The binder covers a mixed surface on large subunit ribosomal protein L7A from Eubacteriales: nonpolar side chains on β-strands, bordered by charged and polar groups on helices and loops, with the N-terminal tail at one edge. The binder is an antibody Fv. Residues marked VH or VL are its own, all others are the target's, and numbering runs sequentially along each chain.

Target: MSGKLPNKKIVGAKQTLKALKQATAKIVYVAKDADKKVTQPIIDLCNEAKVELVIVESMQELGRLCGIDVGASAACILKD

Starting design: VH: EVQLQESGPSLVKPSQTLSLTCSVTGDANIHLPWSWIRKFPGNKLEYMGYILLYSGTYYHPSLKSRISITRDTSKNQYYLQLNSVTTEDTATYYCARSLMDYWGQGTSVTVSS VL: DIVLTQSPATLSVTPGDSVSLSCRASQSVYSLLHWYQQKSHESPRLLIKYAKTLASGIPSRFSGSGSGTDFTLSINSVETEDFGMYFCQQLASSPDTFGGGTKLEIK

Predicted complex (target, then binder):
């Protein structure tokens, strides 16, 4: 269903940062209420690599979009 | 490229519901947020909210009791509904994609008796 | 709510001048600040995203700097098409808010 992010995704800040470094991230999501120490390196790399970055309202919402029962600080959709 | 165009009434009476449509041509990527923003007389901008996917919505706290943002992906359209309007809702309304990198042309709405 | 204070309210310049526009936040917004231009009878146009990243299609005479609470939009050698309103927007804390704007006008 289109109420969640696609199956081809990565969930978690460390994994999202890794996908960015590997140039496999298509669209990156960060939660507005997440710890900025966690999200700032992701934001910086998105800007440097010119990867689309979306700010979502909360970790709870991002977790829901990812189809998990807990909050998420970051996630990304992978390139085809 | 993406083009957005707002449509709807230019005049609405107080206590009525304001309903606006954003029509998108080009890539209407559902994985990006689609927003509504308004500009009041005097150049004050207010971020009203967004929709992401089908049901991931965010609303400005001052509006959340009377705002609804929805979409119809088959028509590439996004909708704003604002209930119980007053003259203070008189503004130019814009739809925009993502972090506001694409904007519609804007539609002027006057709320008056 | 985070208040963004833009200064000056109006800046009168001659084409060819270099100018700086200020946006100050009431609390840290980190790097989560965008700049927009709005000319008369037009929609806003994104200039700078995330404090310093030039948006697609924007001339290199525009640049952004700052982090935390103090941000600057710089225009190196103002051109006649640059006159209009400039707004900053923060997306670090809900609700997202905009500054009151700076009018750049010809003198």
């Amino acid at each position: 269903m289109s109420g969640k992010l696609p199956n081809k995704k990565i969930v978690g800040a460390k994994q999202t940062l890794k996908a960015l470094k590997q140039a496999t991230a298509k669209i990156v999501y960060v939660a507005k209420d997440a710890d900025k120490k966690v999200t700032q390196p992701i934001i910086d790399l998105c800007n440097e690599a010119k990867v689309e970055l979306v700010i979502v309202e909360s970790m709870q919402e991002l977790g829901r979009l990812c189809g998990i029962d807990v909050g998420a600080s970051a996630a990304c959709i992978l390139k085809d | 490229e993406v083009q957005l165009q707002e449509s709807g009434p230019s005049l609405v009476k107080p206590s009525q519901t304001l309903s606006l449509t954003c029509s998108v041509t080009g890539d209407a990527n559902i994985h990006l947020p689609w927003s509504w923003i308004r500009k009041f007389p005097g150049n004050k901008l207010e971020y009203m909210g967004y929709i992401l996917l089908y049901s991931g919505t965010y609303y400005h706290p001052s509006l959340k009791s009377r705002i609804s943002i929805t979409r119809d992906t088959s028509k590439n359209q996004y909708y704003l509904q604002l209930n119980s309007v007053t003259t203070e809702d008189t503004a130019t309304y814009y739809c925009a994609r993502s972090l506001m990198d694409y904007w519609g042309q804007g539609t002027s709405v006057t709320v008056s008796s | 709510d985070i208040v963004l204070t833009q200064s000056p309210a109006t800046l009168s310049v001659t084409p060819g001048d270099s100018v700086s526009l200020s946006c100050r936040a009431s609390q840290s917004v980190y790097s989560l600040l965008h700049w927009y231009q709005q000319k008369s009878h037009e929609s806003p146009r994104l200039l700078i995203k995330y404090a310093k990243t030039l948006a697609s299609g924007i001339p290199s005479r525009f640049s952004g700097s700052g982090s935390g609470t103090d941000f600057t939009l710089s225009i190196n050698s103002v051109e006649t098409e640059d006159f209009g309103m400039y707004f900053c927007q923060q997306l670090a804390s809900s609700p997202d808010t905009f500054g009151g704007g700076t009018k750049l006008e010809i003198k």

All structures here are computer models, and all binding outcomes are predictions drawn from them, not measurements. Each mutant is compared with the template, the best design so far.

## Mutant 1: VL loops

Do VL L32F, Y50L and S94Q make a better or a worse binder? A far worse one, by prediction. In the template, VL L32 grazes K36, I43 and I55, VL Y50 rests on N47 and hydrogen-bonds to the L53 backbone, and VL S94 hydrogen-bonds to K32 and E57. The mutant has no reliable pose. Leucine cannot make the tyrosine's hydrogen bond, but any of the replacements could be responsible.

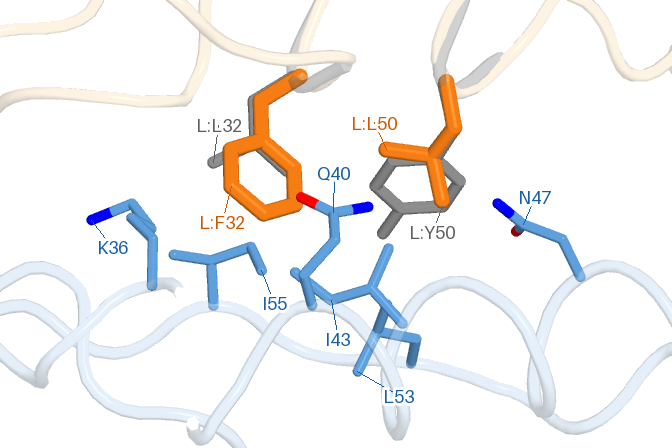
VL Y50L and L32F are overlaid on the template's pose near K36, I43, N47 and L53, with old side chains gray, new ones orange and target residues blue. Dashes in these pictures mark polar contacts in a single prediction; some don't hold up in repeat predictions, and the text doesn't count them.

## Mutant 2: CDR-H2

Do VH L53T, S55F and Y58N reduce predicted binding? Yes, they do. VH F55 finds new contacts with V56, E61, L62 and L65, and VH N58 still meets E57. However, VH T53 only brushes M1, where leucine lay against G3 and K4. Losing hold of the tail may outweigh the new packing.

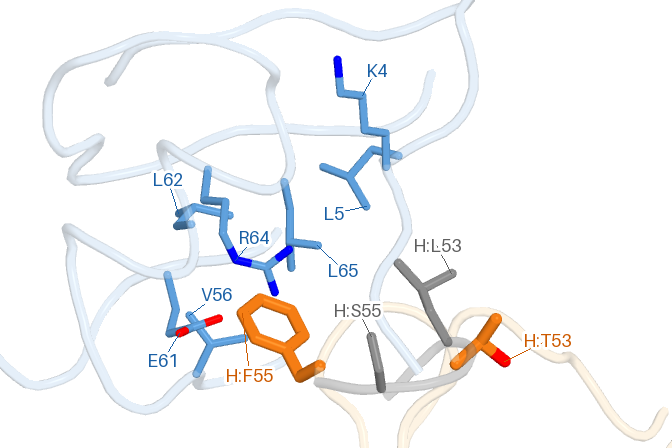
VH L53T and S55F are shown with K4, V56, E61, L62 and L65.

## Mutant 3: CDR-H1, H3 and L2

Is the binder improved by VH P33K, VH S98G and VL T53V? The prediction says so. VH K33 keeps proline's contact with V54 and adds a hydrogen bond to the I55 backbone, which proline has no donor to make. VL V53 sits closer against N47, while VH G98 gives up serine's hydrogen bond to E52. Nearby, VH Y50 gains a hydrogen bond to E57. All three replacements enter the template.

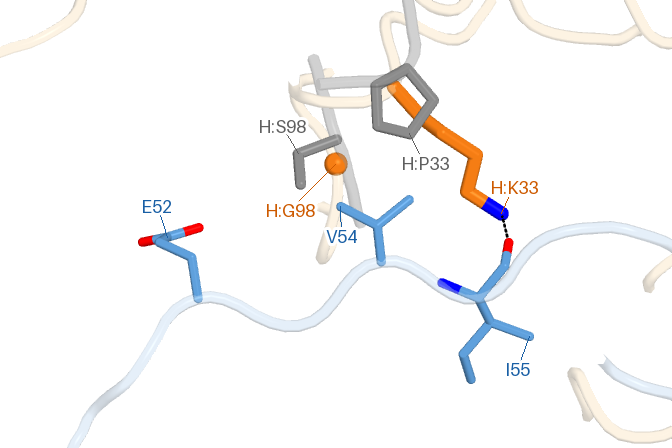
VH P33K and S98G are shown with E52, V54 and I55.

## Mutant 4: VH 52

Does VH L52A help or harm? It greatly harms predicted binding. Leucine packs against Y29, and alanine makes no lasting contact. Its neighbors shift too: VH H31 loses its backbone hydrogen bond to Y29, VH L32 leaves I27 and VH L53 leaves G3, although VH Y54 reaches R64 and L65. The leucine probably supports the surrounding loops as well as touching the target.

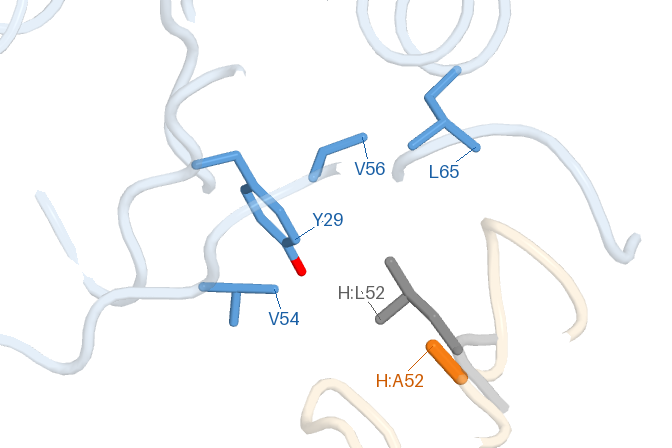
VH L52A is shown with Y29, V54, V56 and L65.

## Mutant 5: VL 96

Does VL D96K weaken binding? Yes, severely, in the prediction. The aspartate forms a salt bridge with K32, and with lysine no dependable pose emerges. The likely cause is losing that attraction and setting one positive charge against another.

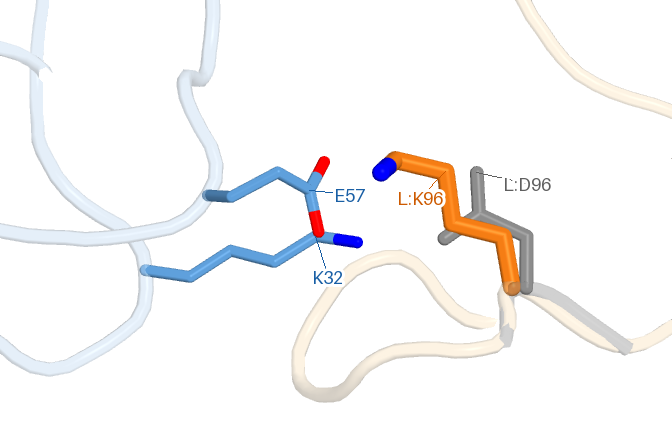
VL D96K is overlaid on the template's pose beside K32 and E57.

## Mutant 6: CDR-H2, H3 and L1

Is the binder improved by VH Y50L, VH L99P and VL Y30P? It appears not; modeled binding falls sharply. VH L50 touches E57 without tyrosine's hydrogen bond, and VL D96 now lies near the like charge of E57. VH 99 still barely reaches the target, and VL P30 still meets K36. These modest changes hardly explain the drop, though the prolines may strain their loops.

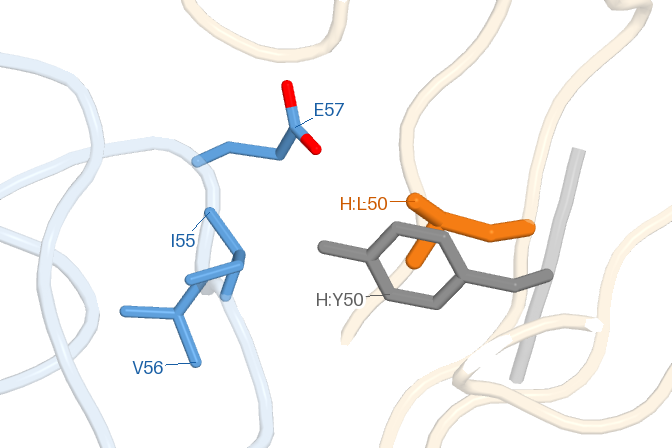
VH Y50L is shown with I55, V56 and E57.

## Mutant 7: VH 56

Does VH G56F give a better or a worse binder? A better one, by prediction. Glycine makes no steady contact, whereas phenylalanine lies against E61, R64 and L65, and VH L52 now reaches L65 too. The ring probably gains by covering the leucine and the nonpolar stems of the charged side chains. This replacement alone accounts for the improvement, and it joins the template.

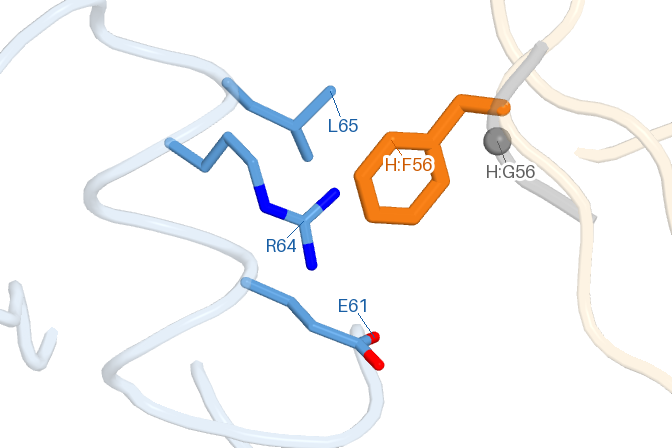
VH G56F is shown with E61, R64 and L65.

## Mutant 8: CDR-H1 and H2

Do VH H31M, K33I and Y50R reduce binding? No, predicted binding holds about level. VH M31 preserves the packing on P6 and I77 and the backbone hydrogen bond to Y29. VH I33 keeps V54 but loses the bond to I55, and VH R50 trades a hydrogen bond with E57 for a salt bridge with E61. Gains and losses may cancel, and the template stays unchanged.

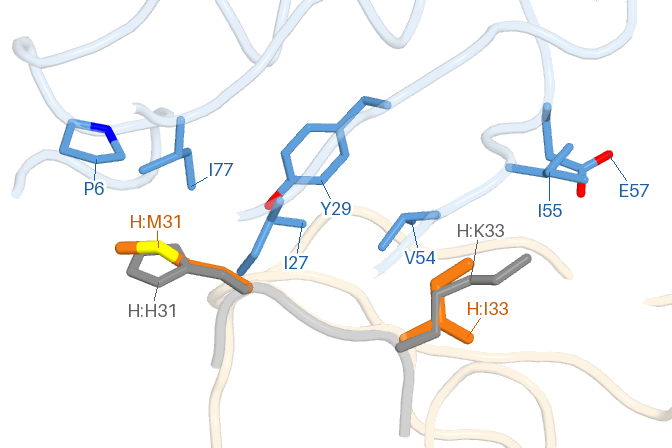
VH H31M and K33I are shown with P6, Y29, V54, I55 and I77.

## Mutant 9: CDR-H2, L1 and L3

Is the binder improved by VH L52S, VL L32M and VL D96I? No, it is predicted to be far worse, and it cannot be placed with confidence. Serine shortens the VH side chain that meets L65, and isoleucine removes the charge that pairs with K32. Both positions have already proved sensitive on their own, so little can be inferred about VL M32, which replaces a lightly touching leucine.

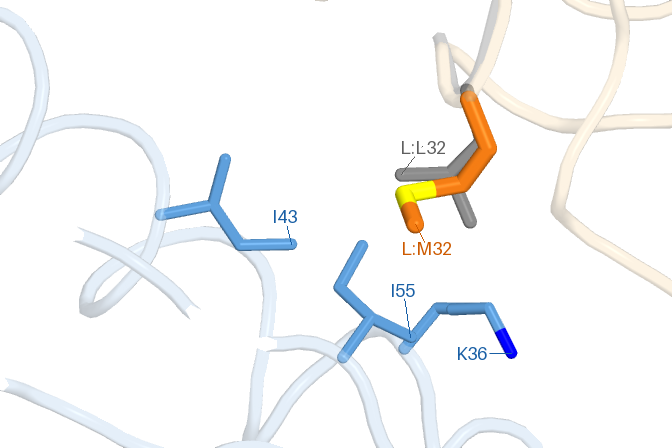
VL L32M is overlaid on the template's pose near K36, I43 and I55.

## Mutant 10: VH 33, 53 and 56

Do VH K33H, L53P and F56Y help or harm? Together they greatly harm predicted binding. VH H33 retains the bond to the I55 backbone, but VH P53 loses leucine's contacts with G3, K4, L5 and L65. VH Y56 meets V56 and E61, leaving R64 and L65, and VH L52 also leaves L65. Uncovering L65 and part of the tail is a plausible cause.

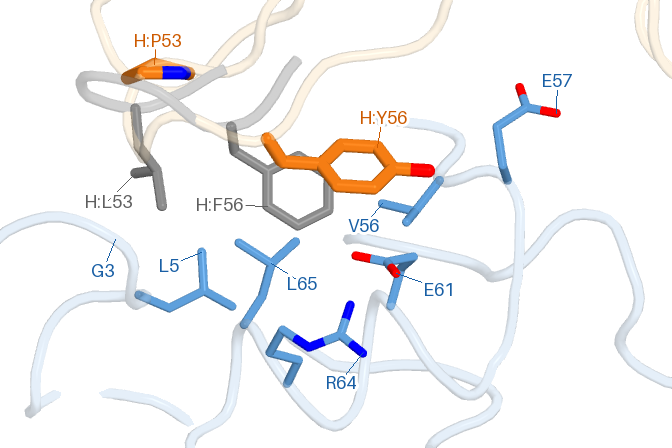
VH F56Y and L53P are shown with G3, L5, V56, E61, R64 and L65.

## Mutant 11: VH 33, 54 and 56

Do VH K33P, Y54R and F56G weaken binding? Yes, by a large predicted margin. Proline drops the bond to I55, arginine only skims S2 where tyrosine covered M1 and S2, and glycine vacates the patch around L65. The pose shifts as well. Undoing the helpful phenylalanine probably explains part of the loss.

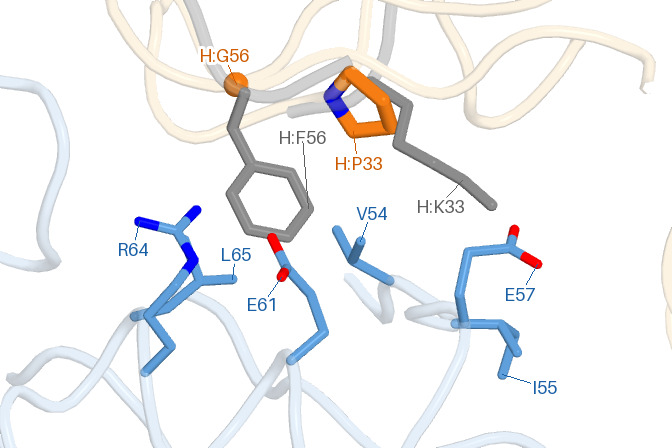
VH K33P and F56G are shown with V54, I55, E61, R64 and L65.

## Mutant 12: CDR-H2 and L1

Is the binder improved by VH Y54H, VL Y30N and VL L32Q? It appears not; computed binding is much worse. VH H54 and VL N30 barely reach S2 and K36, respectively, where the tyrosines packed. VL Q32 makes only glancing contacts, and VL S31 loses its hydrogen bond to Q40. Smaller or more polar side chains seem to loosen both edges of the interface.

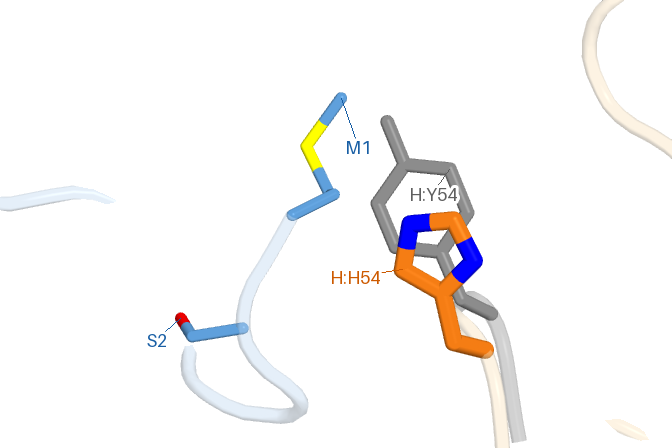
VH Y54H is shown with M1 and S2.

## Mutant 13: VH loops

Do VH L32I, Y50H and M100L make a better or a worse binder? A better one, by prediction. VH I32 keeps E52 and exchanges I27 for V54. VH H50 rests on E57 without the hydrogen bond, so that bond appears dispensable. VH 100 has no steady contact before or after, but its neighbor VH L99 now packs on L53 and I55. Better nonpolar coverage of the strand may explain the gain, and all three replacements enter the template.

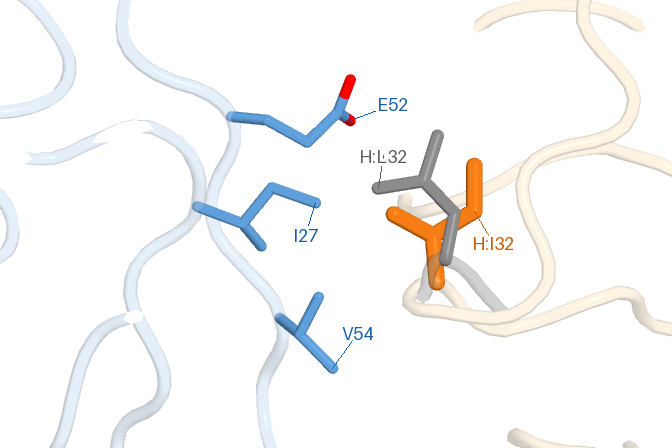
VH L32I is shown with I27, E52 and V54.

## Mutant 14: VL 53

Does VL V53T reduce binding? No, the prediction is about the same. Threonine matches valine's packing on N47 and adds a hydrogen bond, which may only repay the cost of shedding water. This hints that the gain in mutant 3 came from its VH replacements. The template keeps valine.

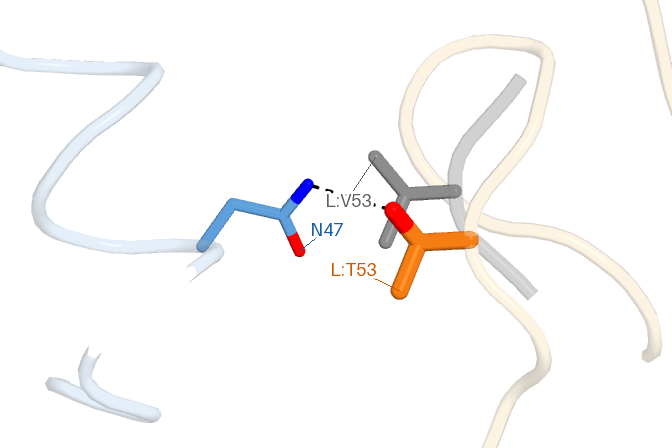
VL V53T is shown with N47.

## Mutant 15: VH 33, 53 and 58

Is the binder improved by VH K33P, L53G and Y58N? It appears not; predicted binding worsens. Proline forfeits the bond to I55, and glycine only grazes G3 where leucine met K4 and L65. VH N58 still touches E57, but VH L99 comes away from L53 and I55. Weaker contact with both strand and tail is a likely cause.

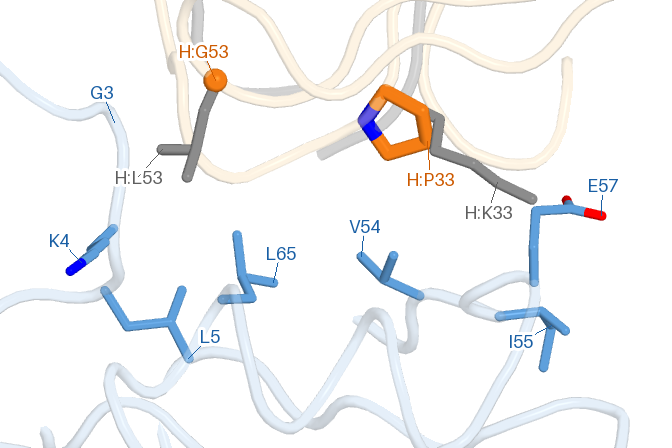
VH L53G and K33P are shown with G3, K4, V54, I55 and L65.

## What this target wants

The best design is mutant 13, with a confidently modeled interface and far better predicted binding than the start. It carries VH L32I, P33K, Y50H, G56F, S98G and M100L, plus VL T53V.

Final design: VH: EVQLQESGPSLVKPSQTLSLTCSVTGDANIHIKWSWIRKFPGNKLEYMGHILLYSFTYYHPSLKSRISITRDTSKNQYYLQLNSVTTEDTATYYCARGLLDYWGQGTSVTVSS VL: DIVLTQSPATLSVTPGDSVSLSCRASQSVYSLLHWYQQKSHESPRLLIKYAKVLASGIPSRFSGSGSGTDFTLSINSVETEDFGMYFCQQLASSPDTFGGGTKLEIK

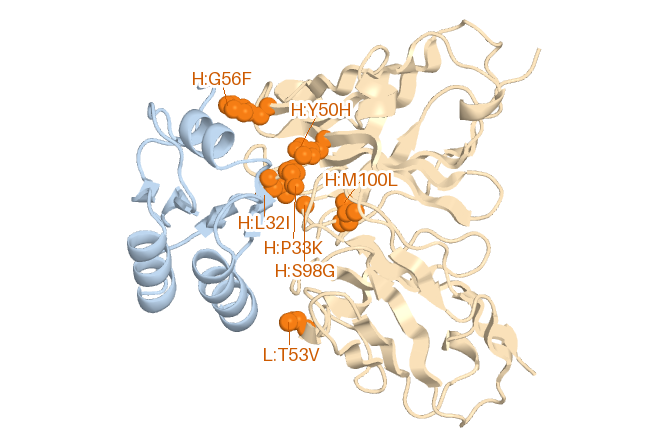
The final complex shows the target in pale blue, the binder in pale orange and side chains that differ from the start as orange spheres.

The predictions favor large nonpolar side chains around L65, with phenylalanine at VH 56 and leucine at VH 52, and an acidic residue at VL 96 facing K32. Single replacements support these choices.

Combined replacements give weaker evidence for VH L53 and Y54 along the tail, VL Y30 against K36, and VL Y50 over I43, N47 and L53. They also favor covering the strand from L53 to I55 with VH I32, K33 and L99, with the lysine bonding to its backbone. VH 31 and 50 appear more tolerant, and VL 53 accepts valine or threonine.

The predictions argue against shrinking VH 52, reversing the charge at VL 96 and, less certainly, trimming the side chains on the tail or introducing prolines into the contact loops. An extra hydrogen bond does not by itself ensure better predicted binding.